The target is a flavodoxin-like domain-containing protein from Holdemania, and the sequence studied may represent a single domain of it.

Target sequence: MKISIVYQSLTGNTRQLAEAVQAVLPSEMLFYIGTPDAEALKADLIFVGSWTDKGLFSQPMLDFLAQCHNKSLALFATCGFGQAEEYYQAILQRTAAKIPADNLILASFACQGRMHESVKQRYQTMQAKEPDNPRWTSLLENYDSALSHPDNTDLQRCQQFARDVLTKIK

The starting binder is a 68-residue minibinder: SKEEIDEALDEFFDKLDELAKEFFGDDFDDDFDDGFSDSDLYDAFLAQLFQDDNVLEAYRQILKALKQ

A model of the two together, with the target as the first chain:
């Protein structure tokens, strides 16, 4: 059994999840870990992870998934907005719908991740234009709470997701 | 079919995109270009929309209709 972990990470959130998955795998099973590359397609099981790009996996990760055929897949994602389980499932479902049908999607996982400071600056600019709108205060509070994510609980949940996937290939 | 699910979800998210553009304005996409800030801002807005019972029910109806 050859396993690949393929991901794209901009601020390190998704890399942390990929490393959490790697830590669960028997070292002899890990064939590839890194960004999209045709070498990763030699594996039988591929963990595929992305930051969230407007309700979907990033385009490089979608392009990689389009090349997957007759694979067992496990999807993982990070999103800046916390406690949004229904939205996380929508991202994962939308991504799954774009994957070639001859693949088997075994499981999926998502959690909150920290956002770049430019997001905070954008929210502060919008708040200055609408100081009485509570939406901007809410989004700034979410930005602050996201700074510590993925946290240890997120990483432990990610590791359990990976363990659960391993039980499905036995 | 899988293609029908893909099209329906894409159409649903396209409508959410229009709401985001109306809310943030056309200046939304390039002022702080570091490669990901627009996506994080946009996803936070969409995630808040998914907390609205009407938005969530519309999403669930799409999935229900396509499972038949």
């Amino acid at each position: 059994m050859k396993i690949s972990i393929v991901y794209q990470s901009l601020t390190g959130n998704t890399r942390q999840l990929a490393e959490a998955v790697q830590a669960v795998l028997p070292s002899e099973m890990l064939f590839y870990i890194g960004t999209p590359d045709a070498e990763a397609l030699k594996a039988d099981l591929i963990f595929v992870g992305s930051w969230t790009d407007k309700g979907l996996f990033s385009q490089p990760m979608l392009d990689f998934l389009a090349q997957c055929h007759n694979k067992s897949l496990a999807l993982f994602a990070t999103c800046g907005f916390g406690q949004a389980e229904e939205y996380y499932q929508a991202i994962l479902q939308r991504t799954a719908a774009k994957i070639p049908a001859d693949n088997l999607i075994l499981a999926s996982f998502a959690c909150q991740g920290r956002m770049h400071e430019s997001v905070k600056q954008r929210y502060q600019t919008m708040q200055a234009k609408e100081p009485d709108n509570p939406r901007w205060t809410s989004l700034l509070e979410n930005y602050d709470s996201a700074l510590s994510h993925p946290d240890n609980t997120d990483l432990q949940r990610c590791q359990q997701f990976a363990r659960d996937v391993l039980t499905k290939i036995k | 079919s899988k293609e029908e699910i893909d099209e329906a979800l894409d159409e649903f998210f396209d409508k959410l995109d229009e709401l985001a553009k109306e809310f943030f304005g056309d200046d939304f996409d390039d002022d702080f270009d570091d490669g990901f800030s627009d996506s994080d801002l946009y996803d936070a807005f969409l995630a808040q929309l998914f907390q609205d019972d009407n938005v969530l029910e519309a999403y669930r109806q799409i999935l229900k209709a396509l499972k038949q």

The site combines a helical stretch of the target from Glu86 to Ala97, a second helical region around Arg122 and Arg135, and neighbouring strands and loops that carry Trp51, Lys54 and Phe81. All structures and outcomes here are computational predictions, and none has been tested by experiment. Each round mutates the reference, meaning the best binder so far. Mutations always belong to the binder, and the partners they contact belong to the target.

## Round 1: positions 2 and 28

Lys2Leu with Phe28Gln performs on a par with the reference in silico and is not kept. In helix 1, Lys2 hydrogen-bonds to the backbone of target Ala96 and Ile99, whereas leucine only rests against Ala97. In helix 2, the backbone hydrogen bond from position 28 to Arg122 disappears. These contacts appear dispensable.

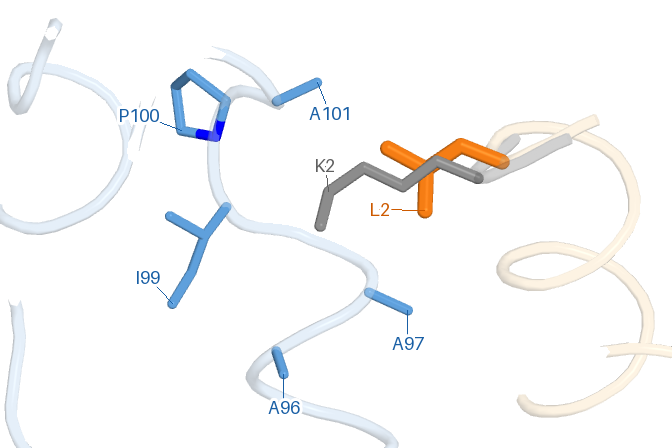
Lys2Leu near target Ala96, Ala97 and Ile99, with the old side chain gray, the new one orange and target residues blue. In every panel, a dashed line is a polar contact in that particular model; only those that persist from model to model count as bonds in the text.

## Round 2: positions 6 and 32

With Asp6Ile and Phe32Asp, the modelled interface deteriorates. Isoleucine keeps the helix 1 contact with target Ala97 but cannot form the salt bridge to Lys98. The binder's loop residue Phe32 lies against Arg122, and aspartate finds no lasting partner despite its complementary charge. Either loss could contribute.

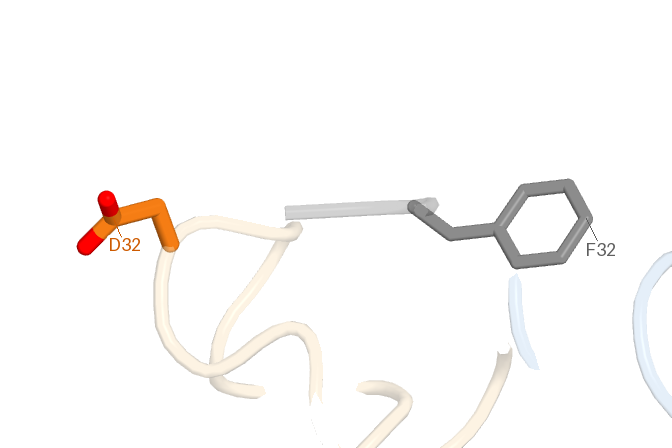
Phe32Asp, with the old binder superposed on the new pose and no target residue near enough to draw.

## Round 3: positions 34 and 44

The variant carrying Asp34Asn and Ala44Lys underperforms severely in silico. It cannot be placed reliably on the target, so its contacts are unknown. In the reference, the loop residue Asp34 hydrogen-bonds to target Ser118, and Ala44 of helix 3 just reaches Phe81, Tyr123 and Leu139. A long, charged lysine may fit poorly among these largely nonpolar groups.

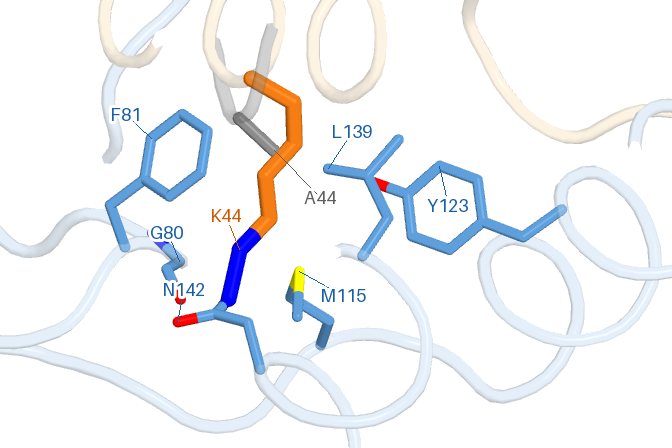
Ala44Lys among target Phe81, Met115, Tyr123 and Leu139.

## Round 4: positions 37 and 40

Ser37Val and Asp40Gln, both in helix 3, make the modelled interaction stronger, and this variant becomes the reference. Where serine only grazes the target, valine sits against His116 and Ser118. Glutamine retains the contact with Met115 and adds a hydrogen bond to the backbone of His116. A fuller nonpolar surface and a longer, neutral polar side chain plausibly suit this stretch, although their contributions cannot be separated.

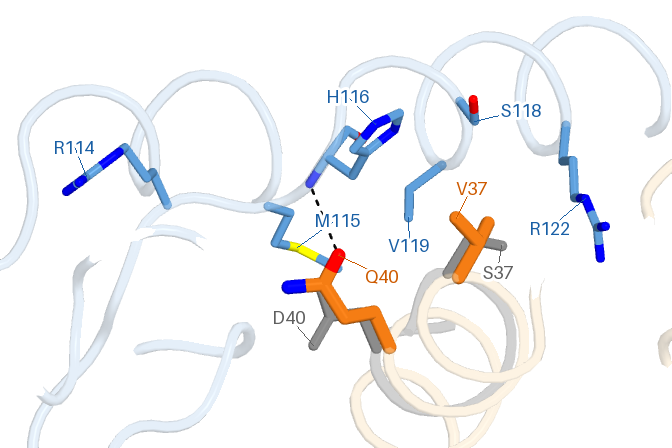
Ser37Val and Asp40Gln beside target Met115, His116, Ser118 and Val119.

## Round 5: positions 10 and 23

Asp10Tyr and Phe23Gln in helix 1 give a weaker modelled interaction. The binder's Asp10 forms salt bridges with target Arg94 and Lys98, and tyrosine offers no stable contact in their place. Gln23 still meets Trp136 but loses the contact that phenylalanine makes with Arg135. Removing an acid from beside basic residues is a plausible cost.

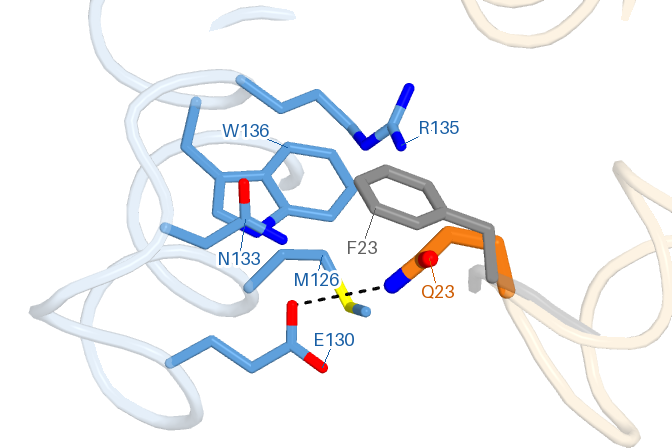
Phe23Gln near target Asn133, Arg135 and Trp136.

## Round 6: positions 38 and 44

The modelled interface holds level under Asp38Leu and Ala44Asp, so the reference stands. Leu38 trades the salt bridge with target Arg122 for nonpolar contact with Lys54. Asp44 keeps alanine's contact with Phe81, reaches Leu139 and hydrogen-bonds to Tyr123. A short polar side chain can therefore be accommodated here, though a gain at one position may mask a loss at the other.

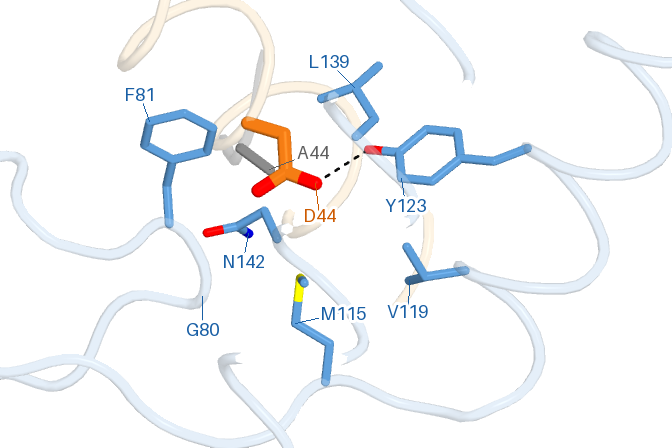
Ala44Asp surrounded by target Phe81, Tyr123 and Leu139.

## Round 7: positions 10 and 56

Combining Asp10Ile with Leu56Tyr makes the modelled interface deteriorate sharply. In helix 4, tyrosine contacts target Glu86 just as leucine does. Ile10, however, gives up the salt bridges to Arg94 and Lys98, and the binder's Lys2 loses its backbone hydrogen bonds to the target. Together with round 5, this suggests that the acid helps hold helix 1 in place.

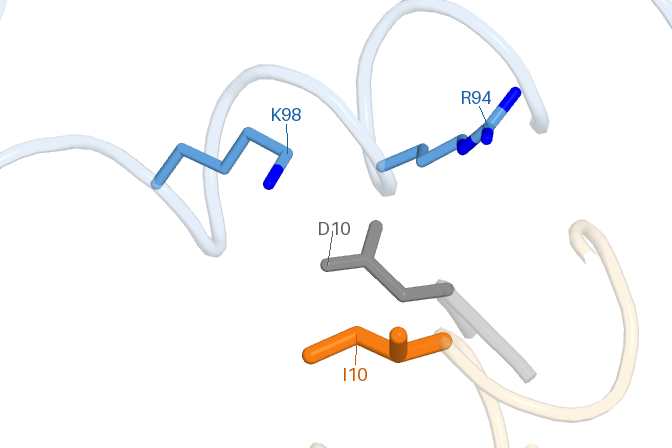
Asp10Ile opposite target Arg94 and Lys98.

## Round 8: positions 29 and 44

Asp29Glu with Ala44Leu underperforms the reference in silico. Position 29, in helix 2, has no persistent target partner in either form. Leu44 extends beyond Phe81 to Gly80, Met115 and Tyr123, but its binder neighbour Asp43 loses hydrogen bonds to target Thr52 and the Lys54 backbone. The bulkier side chain may be nudging helix 3 out of position despite touching more of the target.

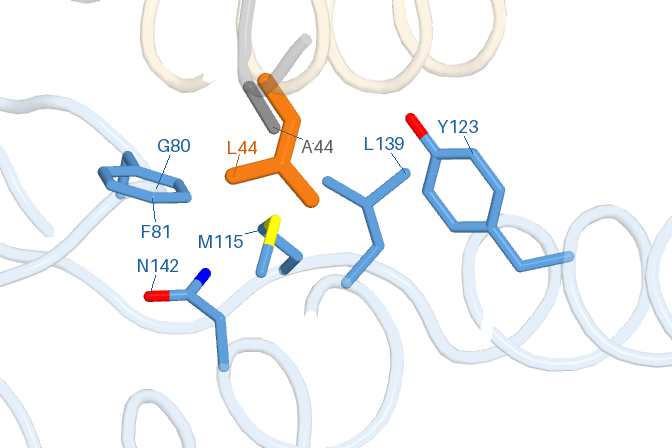
Ala44Leu next to target Gly80, Phe81, Met115 and Tyr123.

## Round 9: positions 6 and 50

The modelled interaction weakens with Asp6Pro and Phe50Met. Pro6 touches target Ala97 but forfeits the salt bridge to Lys98, and proline, lacking a backbone amide hydrogen, may distort helix 1. In helix 3, Met50 meets the same Glu86, Tyr87 and Ala90 as phenylalanine, although a flexible chain may cover them less well than a flat ring.

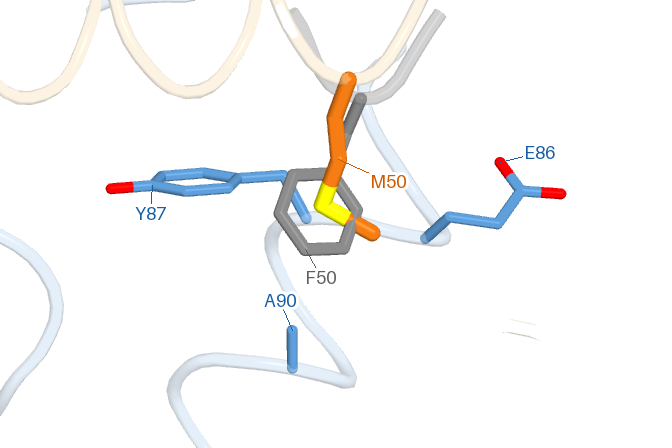
Phe50Met against target Glu86, Tyr87 and Ala90.

## Round 10: positions 13 and 36

Phe13His and Phe36Leu lead to a much weaker modelled interaction. In helix 1, Phe13 spans target Gly55, Ala90 and Arg94, while histidine engages only Arg94, albeit with a hydrogen bond. In helix 3, Leu36 keeps target Leu10 and Trp51 but loses Thr11. Both positions surrender nonpolar coverage, which the new hydrogen bond apparently cannot repay.

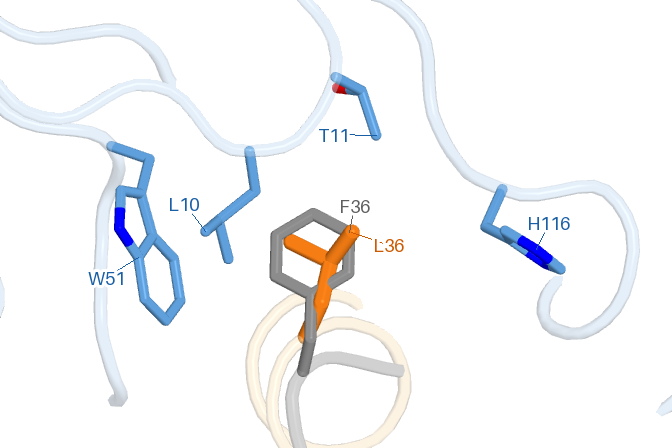
Phe36Leu beside target Leu10, Thr11, Trp51 and His116.

## Round 11: positions 40 and 50

A binder with Gln40Gly and Phe50Leu underperforms by a wide margin in silico, and no dependable bound arrangement emerges. Glycine removes the side chain that meets target Met115 and the His116 backbone, and it tends to destabilise helices. Leucine removes the ring lying over Glu86, Tyr87 and Ala90. Helix 3 may thus lose support at two separate points.

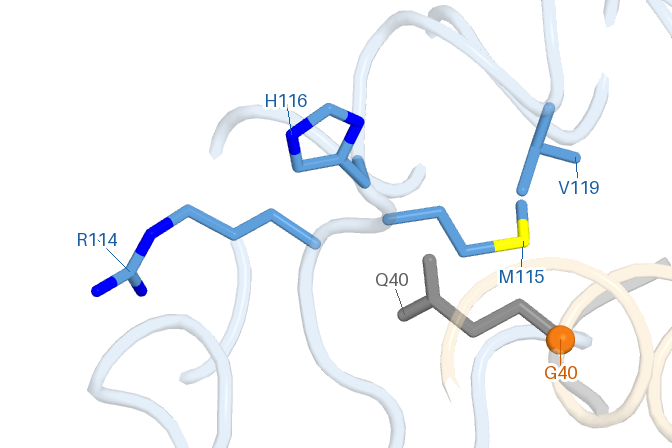
Gln40Gly near target Arg114, Met115, His116 and Val119.

## Round 12: positions 23 and 24

Phe23Thr and Phe24Met leave the modelled interaction about as strong as before and are not carried forward. Both original rings in helix 1 contact target Trp136. Thr23 retains only Arg135, and Met24 merely brushes the tryptophan. Aromatic residues seem optional here, which makes the loss of Asp10 the likelier cause in round 5.

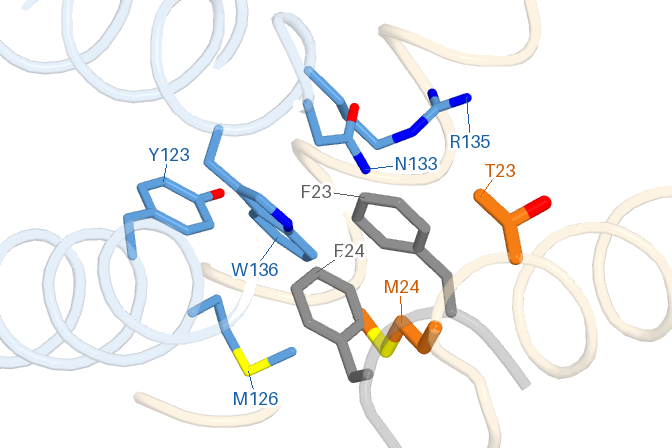
Phe23Thr and Phe24Met near target Met126, Arg135 and Trp136.

## Round 13: positions 23 and 45

With Phe23His and Phe45Tyr, the modelled interface is essentially unchanged in quality, and the reference remains. His23 leaves target Trp136 and scarcely reaches Arg135. In helix 3, Tyr45 exchanges Arg135 for Tyr123, Trp136 and Leu139. These contacts may offset losses elsewhere, including the salt bridge from the binder's Asp38 to Arg122.

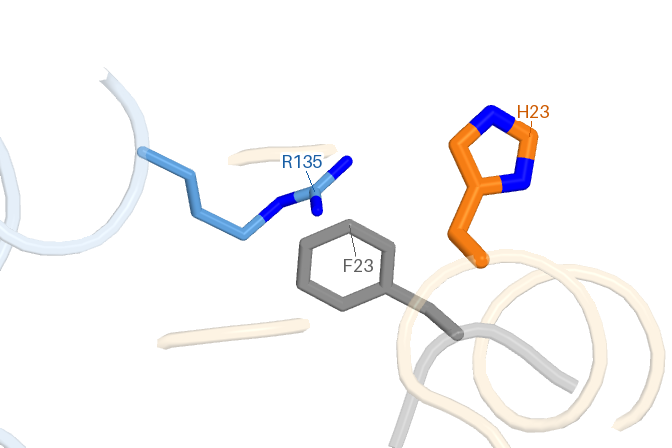
Phe23His near target Arg135, with the old binder superposed on the new pose.

## Round 14: positions 6 and 63

Asp6Tyr together with Leu63Asn outperforms the reference in silico and replaces it. Tyr6 exchanges the salt bridge to target Lys98 for contact with Ala97. In helix 4, Leu63 simply leans on Gln93, whereas asparagine hydrogen-bonds to Gln89 and Gln93, a natural match between amides. The binder's Phe13 also gains Ile91. Isoleucine and proline at position 6 touch Ala97 in poorer variants, so that contact alone is unlikely to explain the gain.

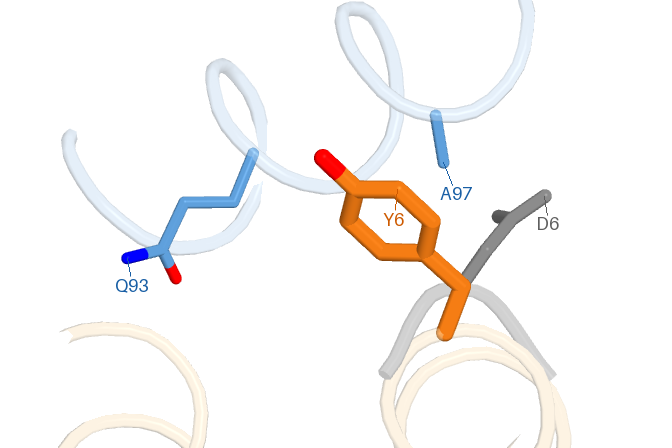
Asp6Tyr beside target Gln93 and Ala97, with the old binder superposed on the new pose.

## Round 15: positions 44 and 49

When Ala44Leu is paired with Leu49Tyr, the modelled interface deteriorates greatly. Leu44 again reaches target Gly80, Phe81, Met115 and Tyr123, while the binder's Phe13 loses Ile91. Position 49, also in helix 3, only skims Arg135 before and after. Crowding at position 44 would agree with round 8, but the contacts do not explain so large a decline.

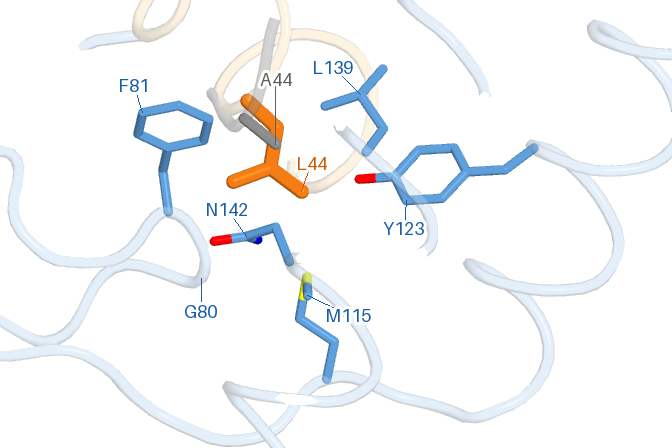
Ala44Leu among target Gly80, Phe81, Met115 and Tyr123.

## Round 16: positions 23 and 60

Phe23Ile and Arg60Asn make the modelled interaction far weaker. Ile23 keeps target Trp136 but loses Arg135. In helix 4, Arg60 forms a salt bridge with Glu86, and the shorter, neutral asparagine has no consistent partner. Because position 23 tolerates change in rounds 12 and 13, the lost charge pair is the more probable cause.

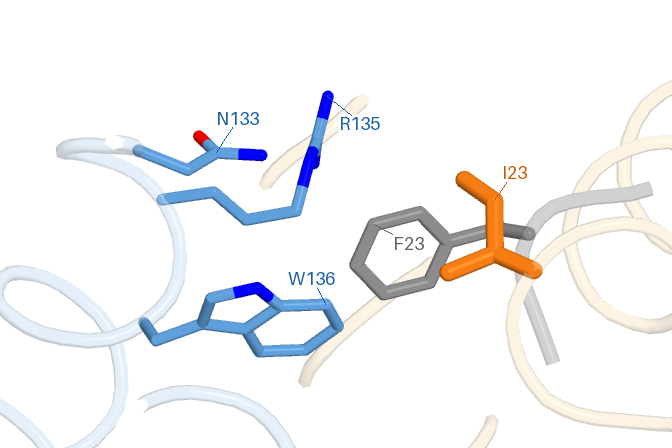
Phe23Ile near target Asn133, Arg135 and Trp136.

## Round 17: positions 39 and 41

Introducing Ser39Phe and Leu41Gln into helix 3 causes the binder to underperform drastically in silico, with no trustworthy placement on the target. Ser39 sits against target Trp51 and hydrogen-bonds to Asp53, a bond that the far larger phenylalanine side chain cannot make. Leu41 lies among Val119, Arg122 and Tyr123, where glutamine would bring polarity to a largely nonpolar contact. Either change could be disruptive.

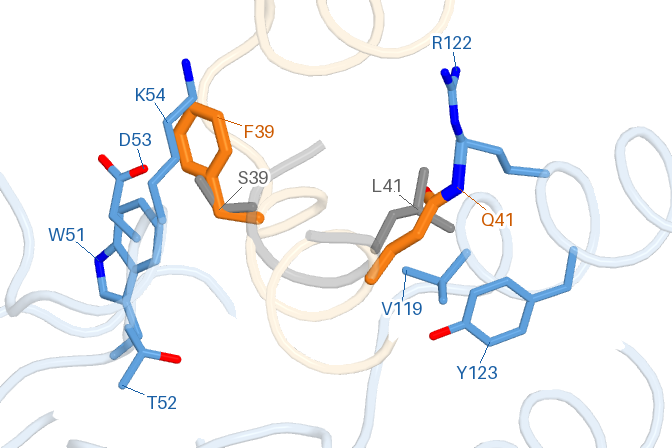
Ser39Phe and Leu41Gln with target Trp51, Asp53, Val119, Arg122 and Tyr123.

## Round 18: positions 6 and 38

Tyr6Phe with Asp38Asn yields a weaker modelled interaction. Phe6 preserves the contact with target Ala97, Asn38 reduces the Arg122 salt bridge to a hydrogen bond, and the binder's Phe13 loses Ile91. The missing charge may matter, but that salt bridge also vanishes in rounds 6 and 13 without net cost, so the cause remains uncertain.

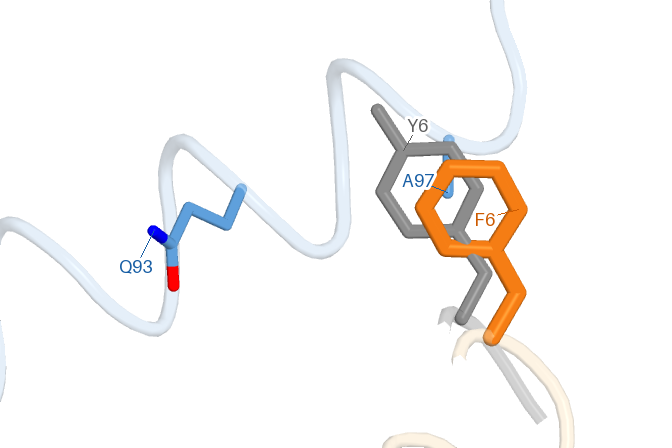
Tyr6Phe beside target Gln93 and Ala97.

## Round 19: positions 13 and 66

Under Phe13Asp and Leu66Ser the modelled interface deteriorates severely, and the binder's position on the target becomes uncertain. Phe13 covers target Ala90, Ile91 and Arg94, and Leu66 in helix 4 rests on Gln93. Both replacements are smaller and polar. Although aspartate could in principle pair with Arg94, this result and round 10 suggest that the patch prefers a large nonpolar group.

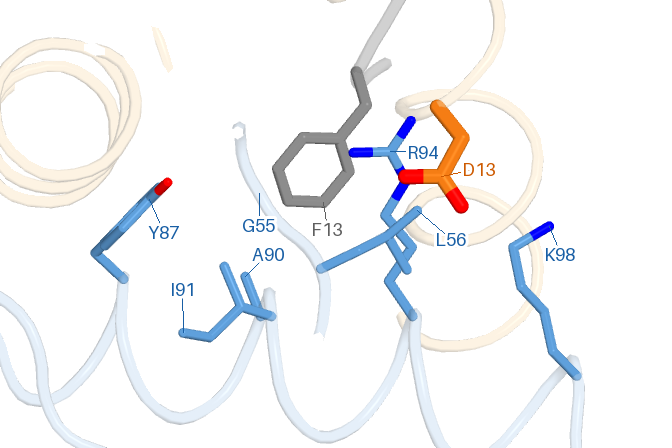
Phe13Asp near target Ala90, Ile91 and Arg94, with the variant superposed on the earlier design's pose.

## What the predictions favour

The best design is the round 14 variant, which carries Asp6Tyr, Ser37Val, Asp40Gln and Leu63Asn. It far outperforms the starting binder in silico, and its interface is predicted with confidence.

Final sequence: SKEEIYEALDEFFDKLDELAKEFFGDDFDDDFDDGFVDSQLYDAFLAQLFQDDNVLEAYRQINKALKQ

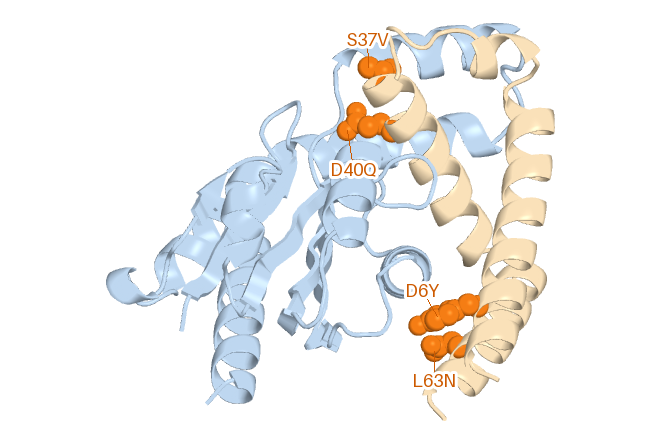
The final complex, with the target pale blue, the binder pale orange and side chains that differ from the start as orange spheres.

Since mutations come in pairs, the preferences of single positions are inferences. The predictions favour a binder built around helix 3, with phenylalanine at 36 against target Leu10, Thr11 and Trp51, and at 50 over Glu86, Tyr87 and Ala90. Valine at 37 and leucine at 41 supply nonpolar contact around target Val119. Between the rings, the binder's Ser39 hydrogen-bonds to target Asp53, its Gln40 to the Arg114 and His116 backbone, and its never-mutated Asp43 to Tyr87 and the Lys54 and Gly55 backbone. Position 44 appears to need a short side chain.

On the flanking helices, the predictions favour phenylalanine at 13 over target Ala90, Ile91 and Arg94, arginine at 60 opposite Glu86, and tyrosine at 6 combined with asparagine at 63, which pairs with Gln89 and Gln93. Aspartate at 10 seems worth keeping, although its salt bridges are not among the final design's steady contacts. Binder positions 2, 23, 24 and 28 appear more permissive. The changes to avoid, on this computed evidence, are long or bulky residues at 39 and 44, glycine or proline within the contacting helices, loss of charge at 10 or 60, and smaller or more polar replacements for the rings at 13, 36 and 50.